Edits to an antibody Fv against a glutaredoxin domain-containing protein from Oceanospirillaceae

Target: MTQYVLNRLIKVVAMMSVLFSVHGMAQEPLQAKTVQVESEVILFSAEWCGYCKKAKQFLNENDIKFTELDLDKSDDNIDRFEAAGGEGIPYLVVGEQKLAGFDKKDYVKVFRL

Starting Fv, with heavy (HC) and light (LC) chains each numbered sequentially: VH: EVQLLESGGGLVQPGGSLRLSCAASGFTIENAYMAWVRQAPGKGLEWVSRIMGSRGNTHYADSVKGRFTISRDNSKNTLYLQMNSLRAEDTAVYYCAGAEFPDSDTPLREFYLGFQHWGQGTLVTVSS VL: DIQMTQSPSSLSASVGDRVTITCRASQSISTYLAWYQQKPGKAPKLLIYKASTLHTGVPSRFSGSGSGTEFSLTISGLQPDDFATYYCQQISLKTSTFGQGTKVEIK

No experiment backs the structures or binding outcomes here; all are computed predictions.

1. The first mutant had aspartate in place of HC Ser104, a CDR-H3 residue that only grazed target Tyr51. When this edit entered the starting design, predicted binding improved. Asp104 hydrogen-bonded to the backbone of target Gly50, which may have helped anchor the loop. The edit was kept.

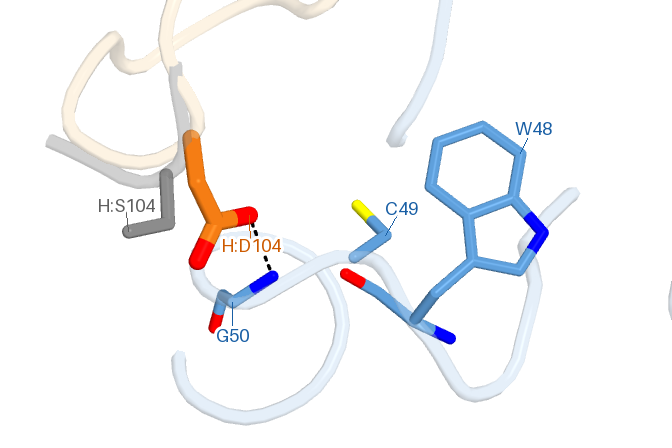
Aspartate in place of HC Ser104 near target Trp48, Cys49 and Gly50, with the old side chain gray, the new one orange and the target blue. Here and below, any dashes link polar atoms that lie close in one sampled model; the text goes by what most predictions agree on, which may be fewer bonds.

2. Next came tyrosine in place of HC Ser54 (CDR-H2) and isoleucine in place of HC Arg109 (CDR-H3). Both old residues lay against target Trp48, and Arg109 also packed and paired backbones with target Ile89. With these edits, the computed verdict was improvement. Ile109 retained the backbone bond and packed against target Trp48 and Cys49, Tyr54 brushed target Trp48 and Asp72, and HC Asp104 lost its hydrogen bond. A compact hydrophobe plausibly suited this nonpolar patch, but neither edit was tested alone. Both were kept.

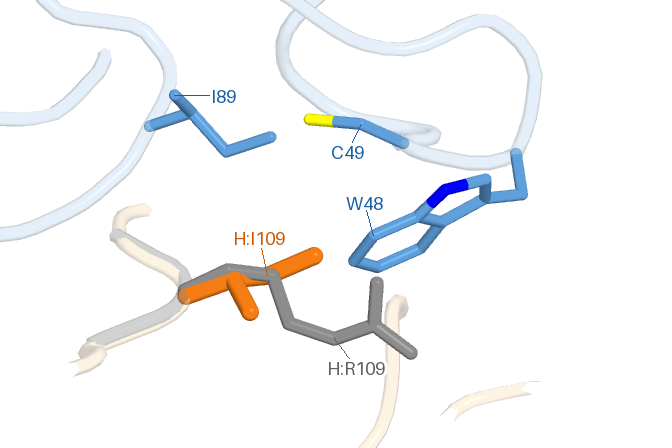
Isoleucine in place of HC Arg109, with target Trp48, Cys49 and Ile89.

3. Valine in place of HC Ile109 shortened the side chain resting on target Trp48 and Cys49. This was probably a neutral change for predicted binding. Val109 retained Trp48 and the backbone bond to target Ile89, so reaching Cys49 seemed dispensable. Isoleucine stayed.

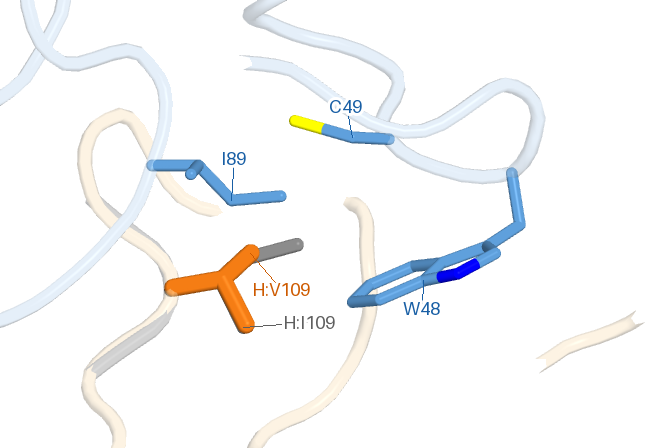
Valine in place of HC Ile109, with target Trp48, Cys49 and Ile89.

4. This mutant had leucine in place of HC Arg50, a CDR-H2 residue in marginal contact with target Ile78. After the edit, the modelled complex held as before. Leu50 made no consistent target contact, suggesting that the position contributed little. Arginine stayed.

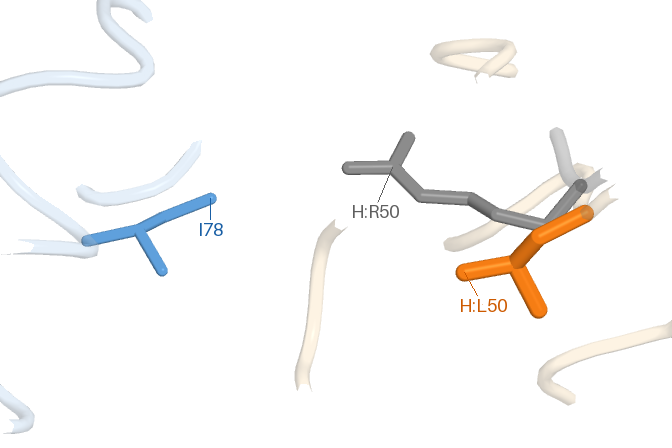
Leucine in place of HC Arg50, near target Ile78.

5. Proline in place of HC Asn31 (CDR-H1) came with valine in place of HC Leu108 (CDR-H3). Asn31 had skimmed target Trp48, while Leu108 covered target Gly88, Ile89, Ala100 and Gly101. When both entered the best design so far, predicted binding was essentially unchanged. Pro31 packed against Trp48 and HC Tyr54 reached target Glu47, but Val108 covered only the glycines. Gains may have offset losses. Neither edit was kept.

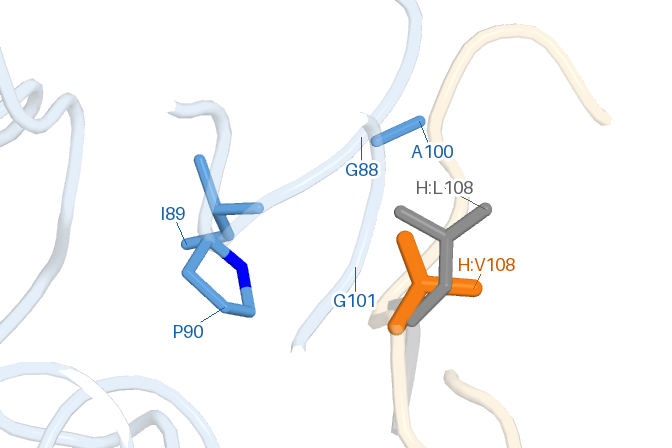
Valine in place of HC Leu108, with target Gly88, Ile89, Ala100 and Gly101.

6. Here the edits were glutamate in place of HC Arg55 (CDR-H2) and valine in place of HC Phe111 (CDR-H3). Arg55 had salt-bridged target Glu47 and lain against target Asp72 and the like-charged Lys73. Phe111 had contacted target Trp48, Leu71, Phe81 and Glu87 through Ile89. The computed verdict was no real change. Glu55 traded the salt bridge for a like charge near Glu47, and Val111 retained only Phe81, Ile89 and a backbone bond to Glu87. Hydrogen bonds from LC Thr31 to target Glu87 and LC Leu93 to target Glu82 also vanished. The contacts did not explain this tolerance, and neither edit was kept.

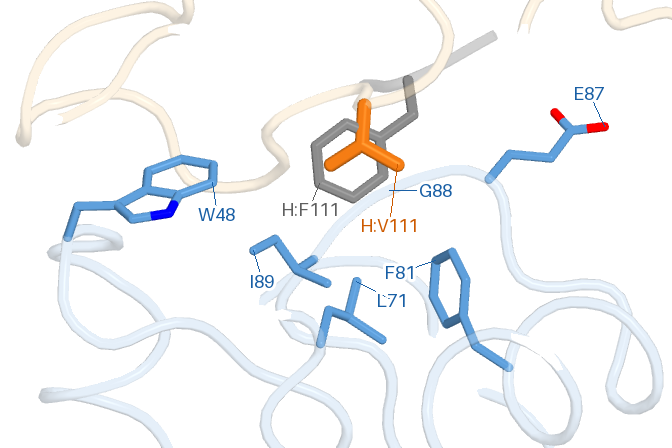
Valine in place of HC Phe111, with target Trp48, Leu71, Phe81, Glu87 and Ile89.

7. Lysine in place of LC Tyr32 (CDR-L1) removed a ring that rested on target Glu82 and Glu87 and hydrogen-bonded to the backbone of target Gly86. The prediction suggested a neutral change. Lys32 retained the Gly86 bond but formed no salt bridge, and LC Lys50 lost its own with Glu87. Extra positive charge apparently bought nothing here, and tyrosine stayed.

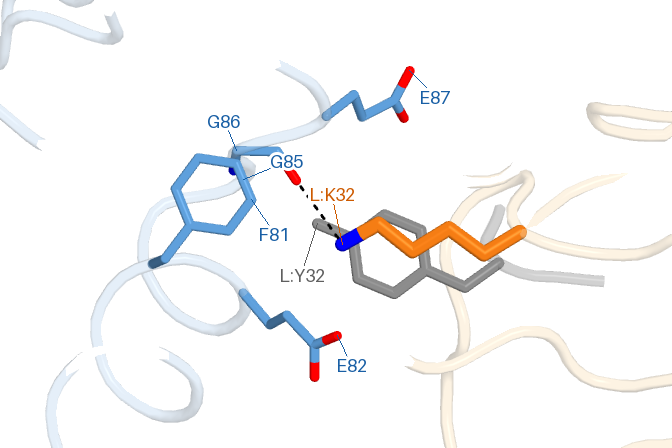
Lysine in place of LC Tyr32, with target Glu82, Gly86 and Glu87.

8. In CDR-L3, glycine in place of LC Ser92 came with proline in place of LC Thr95. Ser92 had hydrogen-bonded to target Glu82, while Thr95 had no regular target contact. Owing to this pair, the complex was predicted to weaken greatly. No reliable pose emerged, so new contacts could not be read. Losing the hydroxyl, or reshaping the loop with flexible glycine and rigid proline, could have been responsible. Both edits were dropped.

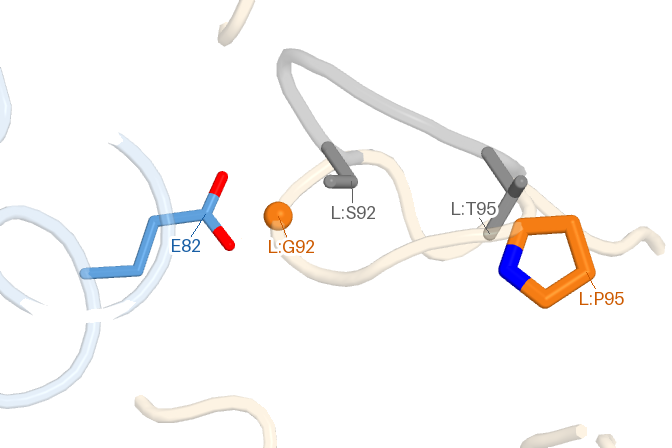
Glycine in place of LC Ser92 and proline in place of LC Thr95, overlaid on the earlier pose near target Glu82.

9. The next mutant had serine in place of HC Asp105, a CDR-H3 residue at the fringe of target Tyr51. When it was introduced, predicted binding hardly moved. Ser105 made the same glancing contact, so the charge seemed unimportant. Aspartate stayed.

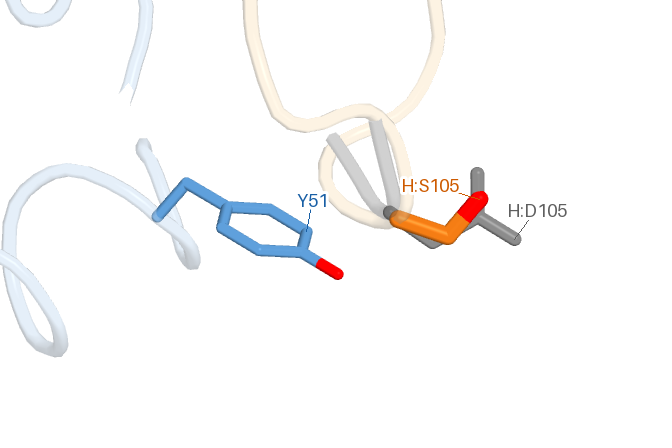
Serine in place of HC Asp105, near target Tyr51.

10. Isoleucine in place of HC Leu108 moved the branch point of the side chain covering target Gly88, Ile89, Ala100 and Gly101. The computed verdict was no appreciable change. Ile108 lost Ile89 but covered the rest, suggesting that nonpolar bulk mattered more than exact shape. Leucine stayed.

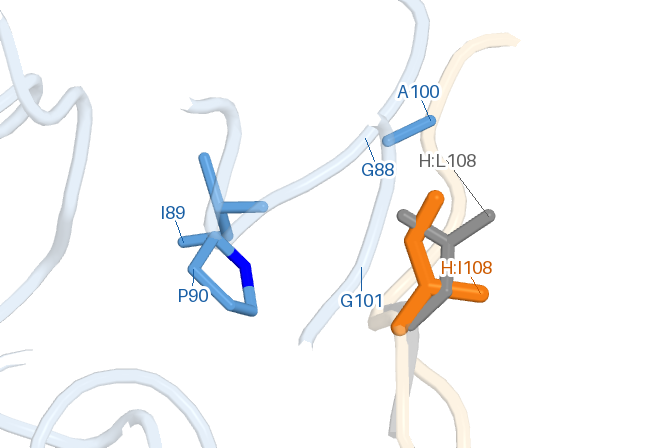
Isoleucine in place of HC Leu108, with target Gly88, Ile89, Ala100 and Gly101.

11. Serine in place of HC Thr106 (CDR-H3) was paired with asparagine in place of LC Ser30 (CDR-L1). Thr106 had grazed target Tyr51, and Ser30 had no lasting target contact. The prediction pointed to a better binder. Ser106 still only grazed Tyr51, whereas Asn30 hydrogen-bonded to the backbone of target Glu82. The longer amide's reach was a plausible cause, though it was never isolated. Both edits were kept.

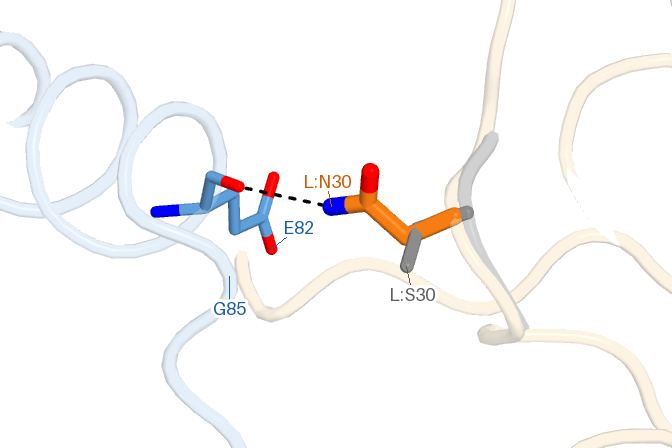
Asparagine in place of LC Ser30, with target Glu82 and Gly85.

12. This mutant had histidine in place of HC Tyr54, which by now packed against target Trp48, and proline in place of HC Ser106, beside target Tyr51. The modelled complex stayed about as strong. Both new residues reproduced the old contacts, suggesting undemanding positions, although HC Asp104 lost a backbone bond to target Gly50 present in the best design so far. Neither edit was kept.

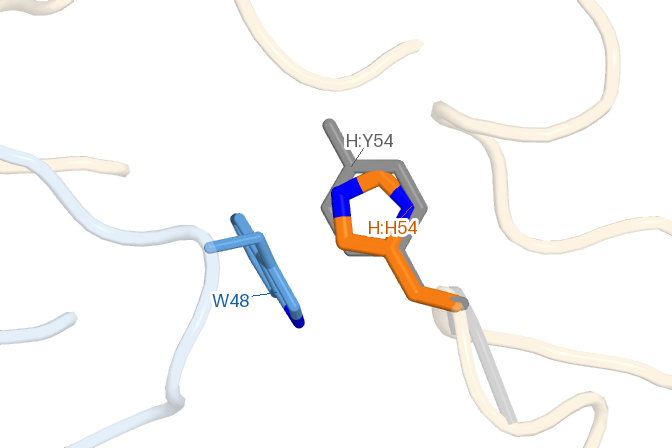
Histidine in place of HC Tyr54, beside target Trp48.

13. Aspartate in place of HC Tyr54 exchanged the ring on target Trp48 for a small acid. When it went in alone, predicted binding was left much the same. Asp54 still met Trp48, despite like charges nearby at target Glu47 and Asp72. HC Phe101 gained contact with Trp48, while HC Arg55 lost Asp72 and HC Asp104 lost its bond to target Gly50. A ring appeared unnecessary at HC 54, but tyrosine stayed.

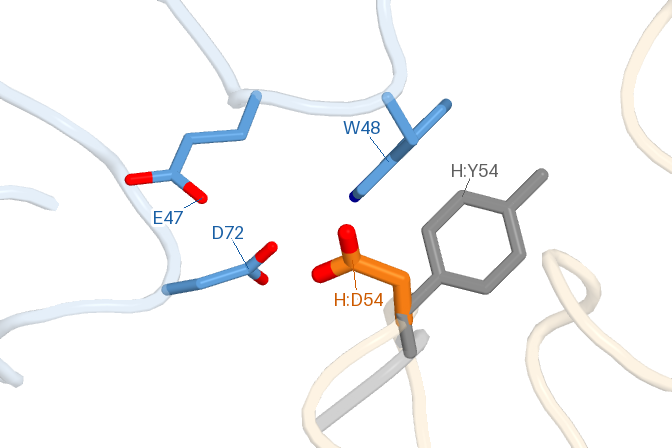
Aspartate in place of HC Tyr54, with target Glu47, Trp48 and Asp72.

14. Lysine in place of HC Arg55 came with lysine in place of LC Leu93 (CDR-L3). Arg55 had salt-bridged target Glu47, and Leu93 had lain on target Ile78 and Phe81. The computed verdict was impairment. Lys55 retained only target Asp72. Lys93 kept its backbone bond to target Glu82 and touched target Leu71 and Ile78, but lost Phe81. Since mutant 6 had tolerated losing the salt bridge, a charge on this hydrophobic patch was the likelier, though unproven, cause. Both edits were dropped.

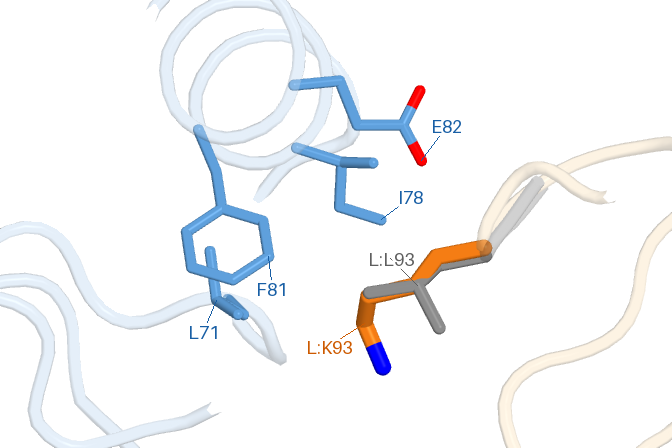
Lysine in place of LC Leu93, with target Leu71, Ile78, Phe81 and Glu82.

15. Histidine in place of HC Arg55 was combined with arginine in place of HC Asp104. Arg55 had engaged target Glu47, Asp72 and Lys73, while Asp104 paired backbones with target Gly50. In the prediction this was probably neutral. His55 touched only Asp72, Arg104 retained the backbone bond and reached target Trp48, and HC Phe111 lost packing against target Glu87. Neither original charge seemed essential, unless the edits offset each other. Neither was kept.

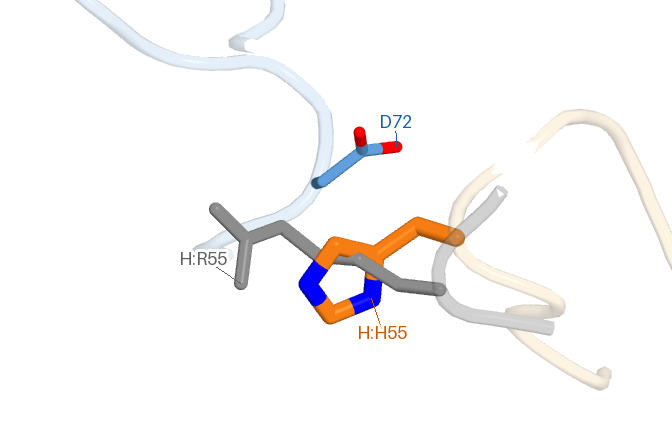
Histidine in place of HC Arg55 near target Asp72, with the old binder overlaid on the new pose.

16. Serine in place of HC Leu108 put a small polar group where leucine had covered target Gly88, Ile89, Ala100 and Gly101. Owing to this edit, the modelled complex weakened sharply. Ser108 merely skimmed target Ile89, Pro90 and Gly101. HC Asp104 lost its bond to target Gly50, although HC Phe101 gained contact with target Trp48. Since isoleucine and, in a paired edit, valine had been tolerated, the likely cause was lost hydrophobic cover. Leucine stayed.

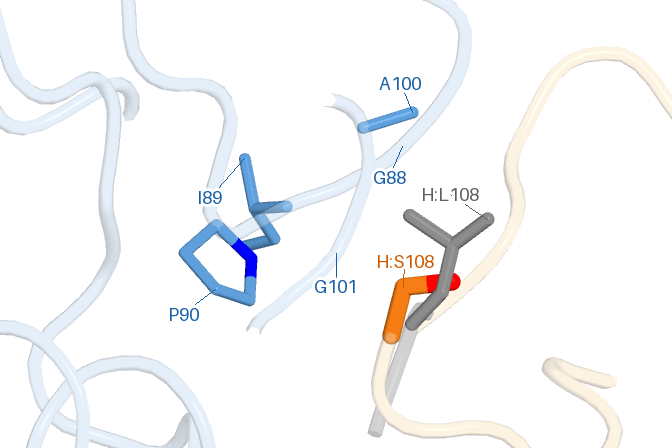
Serine in place of HC Leu108, with target Gly88, Ile89, Pro90, Ala100 and Gly101.

The best design overall was mutant 11, carrying HC Tyr54, Asp104, Ser106 and Ile109 and LC Asn30. It had a confidently modelled interface and was predicted to bind far better than the start.

Final sequence: VH: EVQLLESGGGLVQPGGSLRLSCAASGFTIENAYMAWVRQAPGKGLEWVSRIMGYRGNTHYADSVKGRFTISRDNSKNTLYLQMNSLRAEDTAVYYCAGAEFPDDDSPLIEFYLGFQHWGQGTLVTVSS VL: DIQMTQSPSSLSASVGDRVTITCRASQSINTYLAWYQQKPGKAPKLLIYKASTLHTGVPSRFSGSGSGTEFSLTISGLQPDDFATYYCQQISLKTSTFGQGTKVEIK

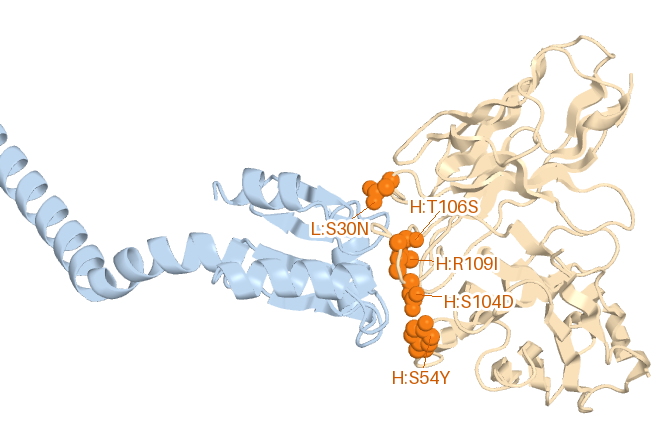
The whole final complex, with the target pale blue, the binder pale orange and side chains that differ from the start as orange spheres.

For this target, the predictions favored a CDR-H3 combining nonpolar packing with backbone pairing to target Gly50, Glu87, Ile89 and Phe102. The clearest need was an aliphatic side chain at HC 108, over target Gly88, Ile89, Ala100 and Gly101. Isoleucine or valine suited HC 109 beside target Trp48. HC Pro107 on target Tyr51 and HC Tyr112 on target Phe81 and Glu82 also formed part of the interface but were never varied. HC Phe111 packed broadly, though valine was tolerated in a paired edit.

On the light chain, the predictions favored leucine at LC 93 against target Ile78 and Phe81, and hydrogen-bond donors such as LC Asn30 and Ser92 around target Glu82, all on evidence from paired edits. HC 50, 54, 55, 105 and 106 looked permissive. They argued against a small polar residue at HC 108, against combining glycine at LC 92 with proline at LC 95, and, less certainly, against lysine at LC 93.